# Designing a minibinder against YwqN, mutation by mutation

The target is YwqN, a putative bacterial NAD(P)H-dependent FMN-containing oxidoreductase, and the sequence used may be just one domain of it. The site is a largely hydrophobic stretch of β-sheet with helices and loops on either side.

Target sequence: MPVGEAKPLLDVTLAATDLVFVSPVYWFSAPSPLKTYLDHWSAWLRIPGLNFKEGMAGKRLWVIATSGNREKAQPMLDSYRLCAEFLGMQWQEPLWGKGGAPDAVLADEAALAAAGTFFQAT

Starting binder, 69 residues: QDLDDAGVYVIFIDKDGEIITVRLDDDGFRVVLKIDPDGDPSLDARLLRLAAAAAPPDDDPDDDDDPDD

Structure prediction before any mutation:
């Protein structure tokens, strides 16, 4: 269970126009800390008067995923896409970088270059 | 703040362009970086490195895509 206060996390979630998940692939799936964050979405959906689904609609979801090869990330990415679509969010093209060893993603110059345009404010 | 730590993060960008980076852990979360819209744009490069470097070691236990196939 999260031991921090969930209210501040809810507040930043609802205030965002864009969310970026920075997510390695663990066993073709979300790592446990990110899954725990997503489980909060279920709780927030059930709070009367919060209108979480309406508040999330239209937000963009971006994912930066890392794995030993691109194909192993796809089941995890599919699960995030389905979550976004359920809430009416706009699924964005994910960014994939090669992981597998400490700092291996830092050597992936194509992923770092794509990340450079990914966070441009404009 | 140490933006080079590997980990699991969610980055929130609001309508004013403010960026809040949150590190997620098994037992909670913490805000790691907050960038105001009037902040230093050169920090975008550091956020990009953080996002690209966030994978923990050994993030692909079943990578058996050997080149000999």
């Amino acid at each position: 269970m999260p031991v921090g206060e969930a209210k501040p996390l809810l507040d930043v979630t609802l205030a965002a126009t864009d969310l970026v998940f920075v997510s390695p692939v663990y066993w073709f799936s979300a790592p446990s800390p990110l899954k725990t964050y997503l489980d909060h979405w279920s709780a927030w959906l059930r709070i009367p008067g919060l209108n979480f689904k309406e508040g999330m609609a239209g937000k963009r979801l971006w994912v930066i995923a890392t794995s030993g090869n691109r194909e192993k990330a796809q089941p995890m990415l599919d699960s995030y896409r389905l979550c976004a679509e359920f809430l009416g969010m706009q699924w964005q093209e994910p960014l994939w970088g090669k992981g597998g060893a400490p700092d291996a993603v830092l050597a992936d110059e194509a992923a770092l270059a794509a990340a450079g345009t990914f966070f441009q404010a404009t | 703040q140490d933006l080079d730590d590997a980990g699991v993060y969610v980055i929130f960008i609001d309508k004013d362009g403010e960026i809040i980076t949150v590190r997620l852990d098994d037992d909670g979360f913490r805000v790691v970086l907050k960038i105001d819209p009037d902040g230093d744009p050169s920090l975008d490069a550091r956020l990009l490195r953080l996002a690209a470097a966030a994978a923990p070691p050994d993030d692909d236990p079943d990578d058996d895509d050997d080149p000999d196939d």

All structures and binding effects here are computed, not measured, and may be mistaken.

At the start, the binder's first strand pairs with the target's sheet: binder Tyr9, Ile11 and Ile13 make backbone hydrogen bonds along the stretch from target Thr17 to Val22. Each candidate is compared with the parent, meaning the best design so far, and its mutations are kept only if it ranks better. All mutations are in the binder.

## 1. D44V/A53P/D58S

Binder Asp44, in the helix, only grazes target Phe119. In the following loop, Ala53 has no stable contact and Asp58 brushes target Gly100.

The candidate ranks better and becomes the parent. The pose shifts, with Val44 packing against target Ala115, Phe118 and Phe119, Pro53 against target Pro24 and Tyr26, and Ser58 making no lasting contact. Replacing a carboxylate beside aromatic rings with a nonpolar group plausibly helps, as may a stiffer loop, but no single mutation can be credited.

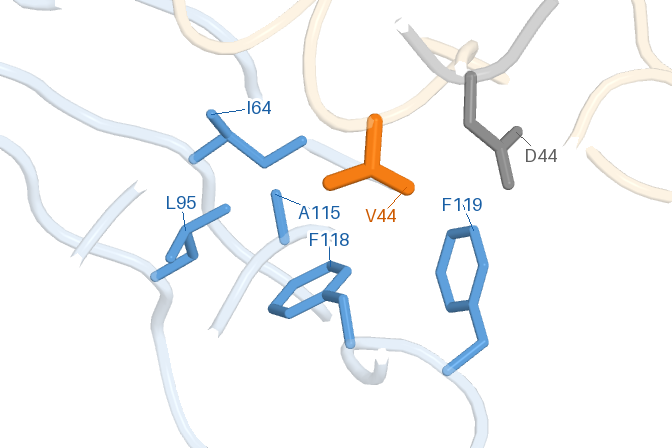
D44V near target Ala115, Phe118 and Phe119, with the old binder laid onto the new pose, the old side chain gray, the new one orange and target residues blue. The close-ups each come from a single predicted structure, whose polar contacts are dashed; the text goes by what most predictions agree on, which may be fewer bonds.

## 2. F12Y/K15R/R49M

Binder Phe12, on the first strand, lies against target Leu9, Val12, Thr13, Ala16, Leu19 and Tyr37. Loop residue Lys15 skims target Ala15 and Thr17, while helix residue Arg49 forms a salt bridge with target Asp103.

This one scores below the parent. Tyr12 hydrogen-bonds to target Tyr37 but loses Leu9, Arg15 stays peripheral, and Met49 trades the salt bridge for target Val105 and Leu106. Either a hydroxyl in a greasy pocket or the lost charge pair could be responsible.

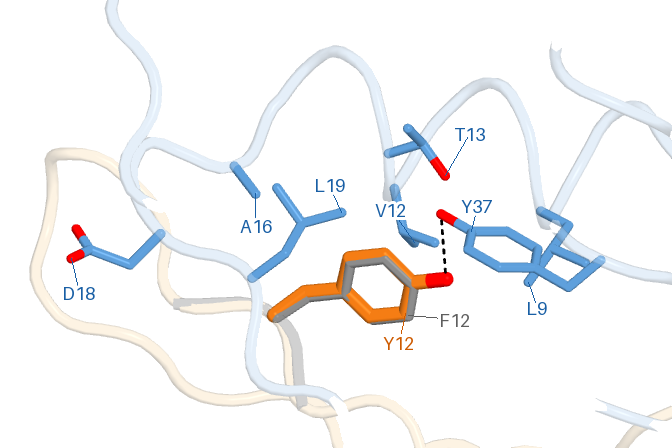
F12Y among target Leu9, Val12, Leu19 and Tyr37.

## 3. I20T

Binder Ile20, on the second strand, only just reaches target Val12.

The ranking is essentially unchanged. Thr20 has no persistent contact, so the position seems marginal enough to accept a smaller, more polar residue.

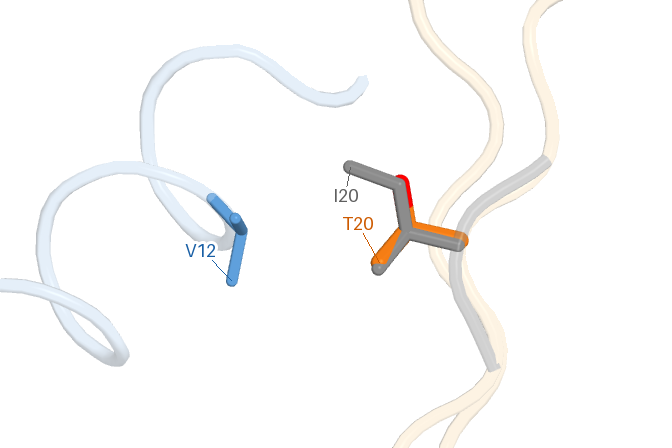
I20T beside target Val12.

## 4. Y9N

On the first strand, binder Tyr9 engages target Val22 through both backbone hydrogen bonding and packing.

The candidate ranks far worse. Asn9 keeps the backbone pairing but loses the packing, and neighboring binder Val8 lets go of target Ser23, Pro31 and Pro33. Strand pairing alone is apparently not enough: a short polar amide covers a valine poorly and is a weaker strand former than tyrosine.

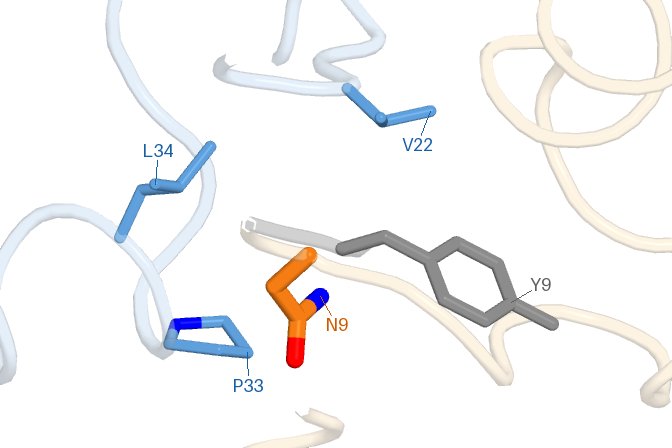
Y9N with target Val22, Pro33 and Leu34.

## 5. Y9R/D68L

Binder Tyr9, which rests on target Val22, changes together with Asp68, a tail residue loosely touching target Val25 to Trp27, Ser67 to Asn69, and Lys72.

The pair scores below the parent. Arg9 also retains the backbone bond without the packing, while Leu68 finds target Phe28. The missing cover on Val22 is a likely cost, though the tail mutation may contribute.

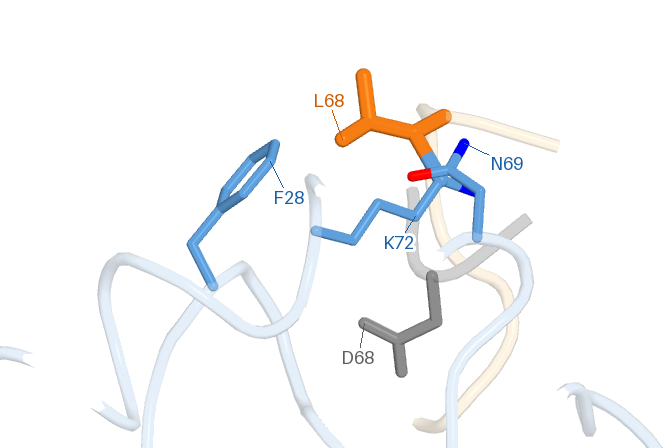
D68L near target Phe28, Asn69 and Lys72, with the old binder laid onto the new pose.

## 6. Y9W/I11A/P67A

Binder Tyr9 and Ile11 share target Val22, and Ile11 also covers target Val20. In the tail, Pro67 sits against target Trp27 and Phe28.

The result ranks worse. Trp9 preserves the Val22 contact, Ala11 packs only against Val20, and Ala67 leaves the aromatic pair, merely brushing target Lys72. Both alanines remove nonpolar surface, so this does not show whether tryptophan itself is tolerated.

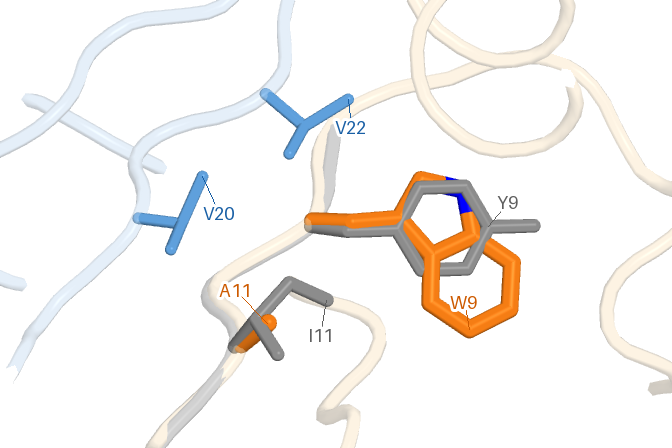
I11A and Y9W against target Val20 and Val22.

## 7. F12W/A54I

Binder Phe12 occupies the pocket bounded by target Leu9, Leu19 and Tyr37, whereas loop residue Ala54 has no regular partner.

The candidate falls below the parent. Trp12 keeps the pocket contacts and adds hydrogen bonds to target Thr13 and Tyr37, and Ile54 grazes target Tyr26. However, binder Val8, Ile11 and Ile13 each lose some packing. The bulkier ring may be unsettling the strand, although its effect is not isolated.

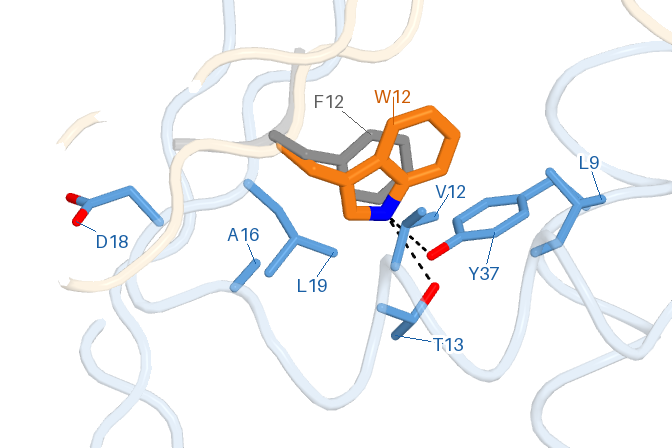
F12W among target Leu9, Thr13, Leu19 and Tyr37.

## 8. L24K

From the second strand, binder Leu24 presses against target Pro33, Leu34 and Tyr37.

Lysine here ranks far worse. It retains only Pro33, the pose moves, and binder Val8 loses target Ser23, Pro31 and Pro33. Burying a charge against this nonpolar helix face is probably costly enough to displace the binder.

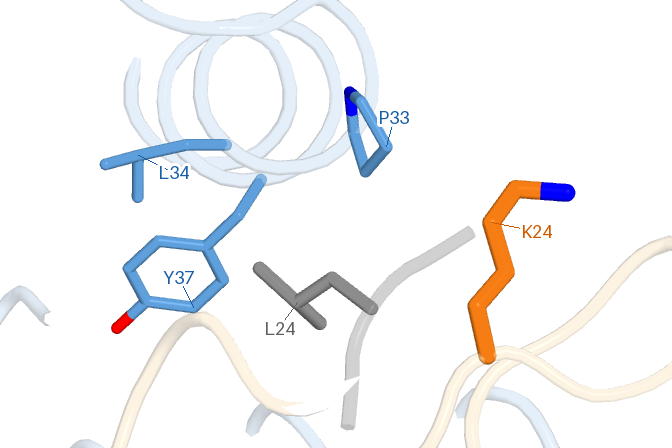
L24K facing target Pro33, Leu34 and Tyr37.

## 9. F29I/V44L

Binder Phe29, on the third strand, contacts target Pro8 and Leu9. Val44 meets target Ala115, Phe118 and Phe119.

Together the mutations score below the parent. Ile29 reaches only Leu9, and Leu44 has the same partners as valine, while binder Ile13 loses target Phe119 and binder Leu47 loses target Val22. Reduced reach at 29 or crowding at 44 could explain it.

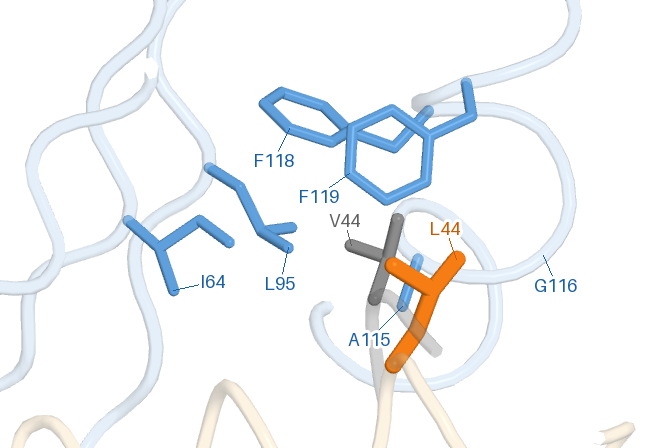
V44L beside target Ala115, Phe118 and Phe119.

## 10. A6P

Binder Ala6, in the loop before the first strand, leans on target Pro102.

The candidate comes out level with the parent. Pro6 gives up that contact, which suggests it contributes little to predicted binding.

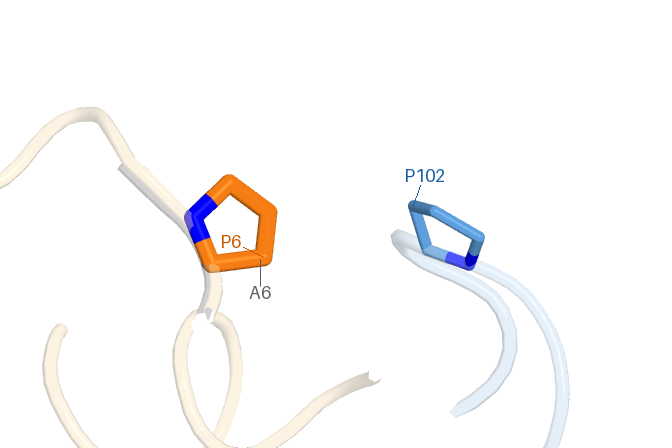
A6P near target Pro102.

## 11. A52R

Just past the helix, binder Ala52 lightly touches target Pro24, Thr66, Ala101 and Pro102.

This change ranks worse. Arg52 packs against Pro102 but forms no salt bridge with nearby target Asp103, and binder Pro53 loses target Pro24. A long side chain may keep this loop from settling close to the target.

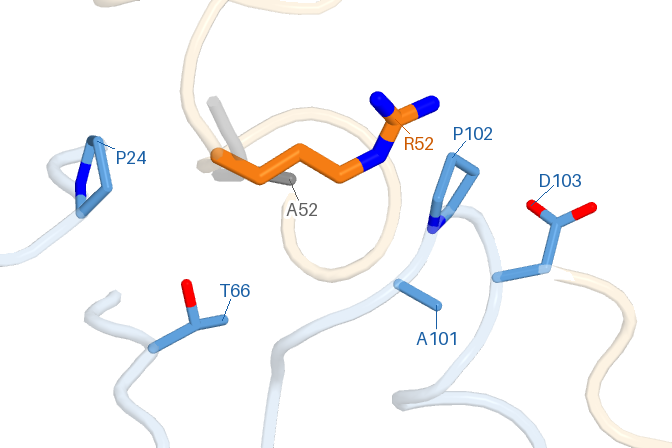
A52R with target Pro24, Thr66, Pro102 and Asp103.

## 12. I11V

Binder Ile11 pairs with the backbone of target Val20 and packs against Val20 and Val22.

Valine scores above the parent and is carried forward. It keeps both interactions with Val20 but no longer reaches Val22, so the contacts do not explain the gain. Perhaps a compact, β-branched residue lets the paired strands sit more comfortably.

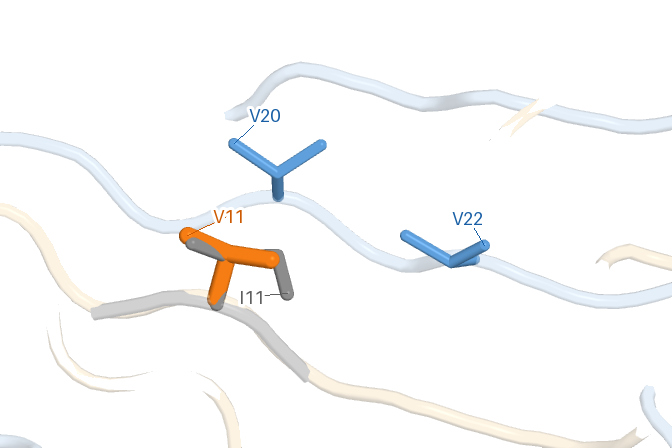
I11V against target Val20 and Val22.

## 13. L48M/A52L

From the helix, binder Leu48 nestles among target Ile64, Leu95, Val105 and Ala111. Ala52 makes only glancing contacts around target Thr66 and Pro102.

The candidate ranks far below the parent. Met48 loses Ala111, Leu52 packs against Thr66 and Val105, and the pose shifts, separating binder Leu47 from target Val22. Bulk at 52 is again a suspect, though flexible methionine may also fit less well than branched leucine.

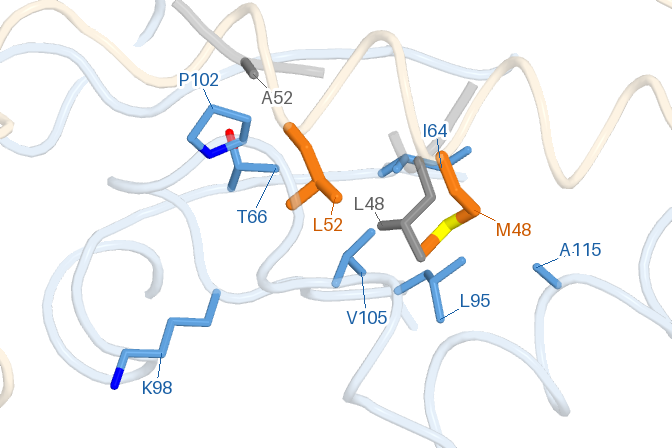
L48M and A52L near target Ile64, Thr66, Leu95 and Val105.

## 14. V10R/D14N

On the first strand, binder Val10 rests on target Phe21, and Asp14 skims target Ala15 to Thr17.

These mutations rank far worse. Arg10 keeps Phe21 and extends to target Leu34 and Tyr37, while binder Asp26 loses target Ser32 and Pro33. Asn14 sits much as aspartate did. The likelier cause is a charge entering the same nonpolar patch that Lys24 faced.

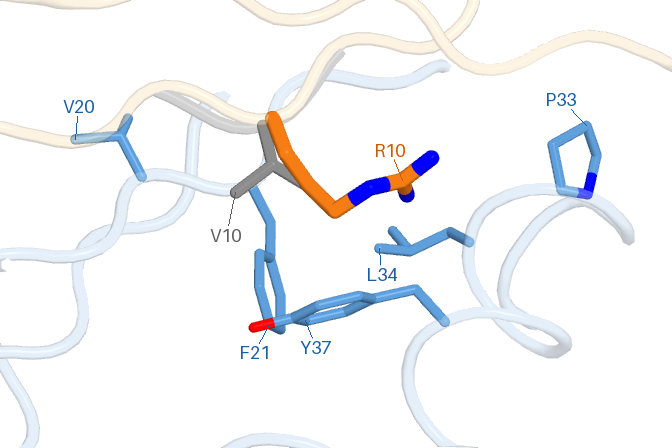
V10R with target Phe21, Leu34 and Tyr37.

## 15. D26R/D69N

Binder loop residue Asp26 hydrogen-bonds to target Ser32 and touches Pro33. Terminal Asp69 makes backbone hydrogen bonds with target Gly68 and Asn69.

The candidate roughly ties with the parent. Arg26 only brushes Ser32 and Pro33, and the binder's new Asn69 bonds through its backbone to target Lys72 instead. These polar contacts look replaceable, presumably because water competes for them.

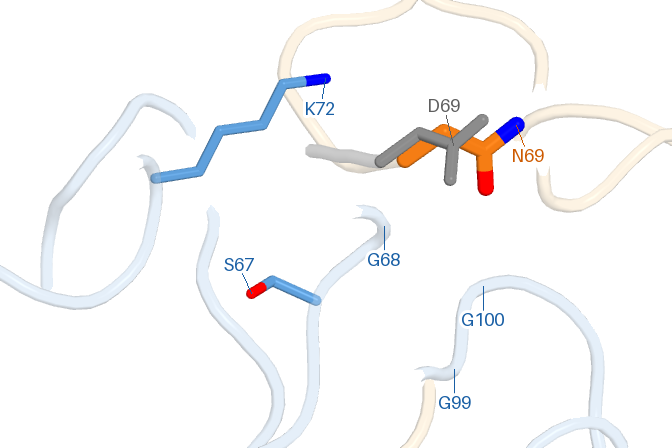
D69N near target Ser67, Gly68 and Lys72.

## 16. D68N/D69N

Binder Asp68 lies against target Tyr26 and hydrogen-bonds to the backbone of Trp27, while Asp69 pairs with target Gly68 and Asn69.

There is no real change in rank. Asn68 preserves both interactions, and position 69 again switches to target Lys72. Negative charge seems unnecessary at the tip of the tail.

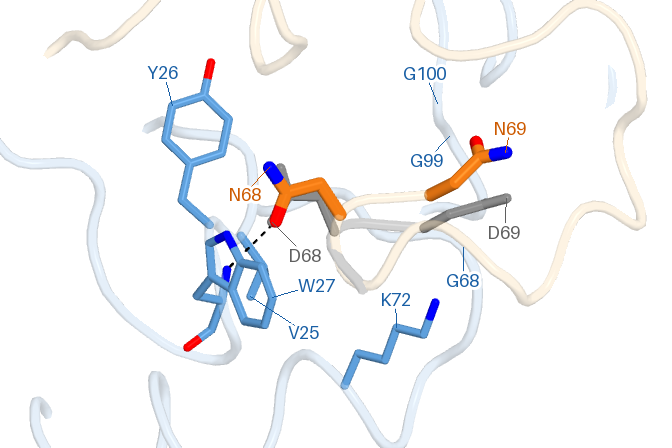
D68N and D69N with target Tyr26, Trp27, Gly68 and Lys72.

## 17. F12V

Binder Phe12 spans target Leu9, Val12, Thr13, Ala16, Leu19 and Tyr37.

Valine ranks about the same. It touches only target Val12 and Ala16, although binder Val10 now picks up target Tyr37. That may compensate, and it suggests the pocket need not be filled by a ring.

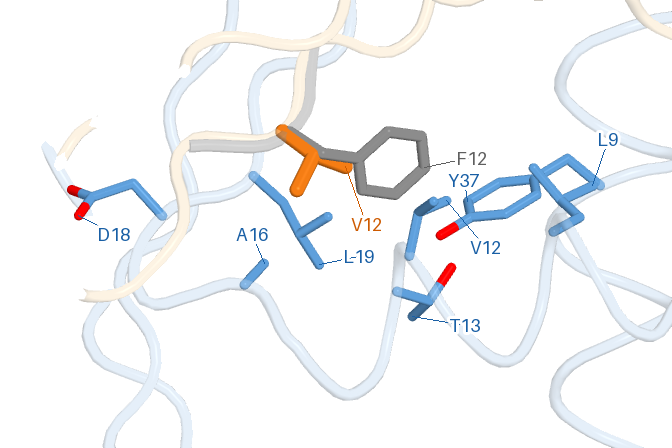
F12V among target Val12, Ala16, Leu19 and Tyr37.

## 18. V11Y/A45L

Binder Val11 sits on target Val20, and helix residue Ala45 grazes target Ala115.

The combination scores far below the parent. Tyr11 regains target Val22 and Leu45 brushes target Leu106, Leu112 and Ala115, but binder Ile13 loses target Phe119. Given the preference for valine over isoleucine, excess bulk at 11 is a reasonable guess, though Leu45 could share the blame.

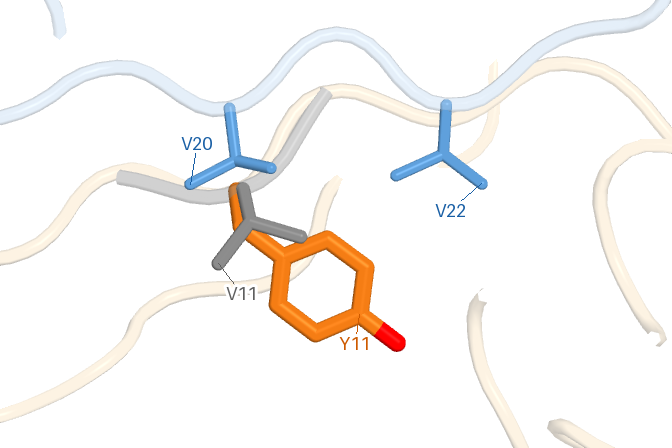
V11Y against target Val20 and Val22.

## 19. V22I/D40L

Neither binder Val22, on the second strand, nor Asp40, in the helix, has a consistent target contact.

The candidate ranks better, and both mutations are kept. Leu40 packs against target Phe119, and Ile22 just reaches target Leu9 and Val12, while binder Arg49 stops packing against target Asp103. Extra nonpolar coverage probably helps, but the two contributions cannot be separated.

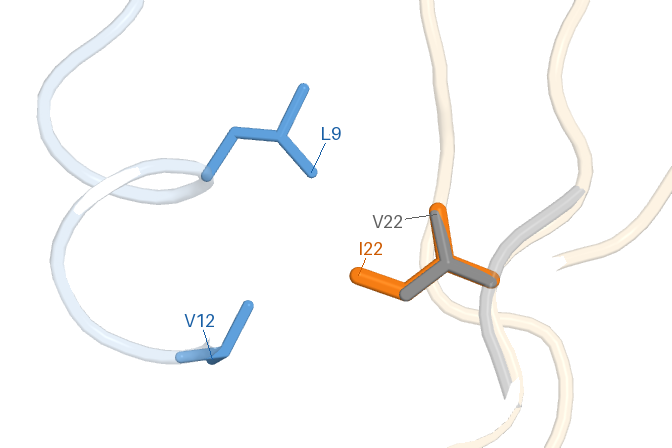
V22I near target Leu9 and Val12.

## The final design and what YwqN wants

Candidate 19 is the best overall. It carries I11V/V22I/D40L/D44V/A53P/D58S and ranks far above the starting design, with a confidently predicted interface.

Final sequence: QDLDDAGVYVVFIDKDGEIITIRLDDDGFRVVLKIDPDGLPSLVARLLRLAAPAAPPSDDPDDDDDPDD

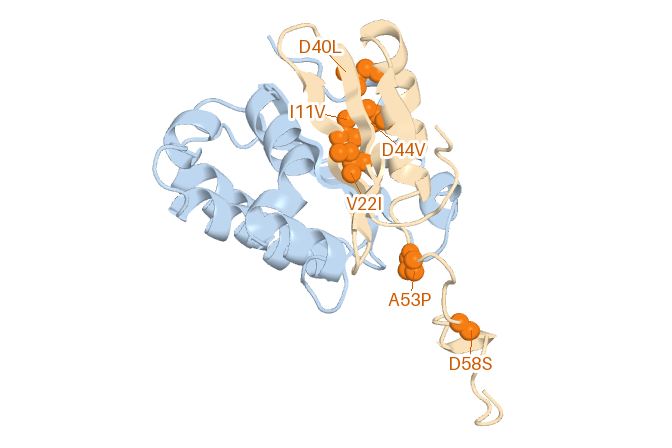
The whole final complex, with the target pale blue, the binder pale orange and side chains that differ from the start as orange spheres.

The predictions favor a binder strand paired with target Thr17 to Val22 and lined with hydrophobic side chains. On the binder, that means tyrosine at 9 to cover target Val22, a nonpolar residue at 10, and compact valine at 11. Position 12 accepts phenylalanine or valine, while larger rings appear only in candidates that rank worse.

On one flank, binder Val8 and Leu24 cover the patch around target Pro33 and Leu34. On the other, the favored helix presents Leu40 and Val44 to target Phe119 and Leu48 to the Ile64/Leu95 pocket, followed by a loop with small Ala52 and Pro53. Binder positions 6, 20, 26, 68 and 69 tolerate the changes tried.

The predictions argue against charge at binder position 24 and probably 10, a small polar residue at 9, and bulk at 52 and probably 11. They favor a close nonpolar fit, since added hydrogen bonds or extra reach often accompany lost packing elsewhere.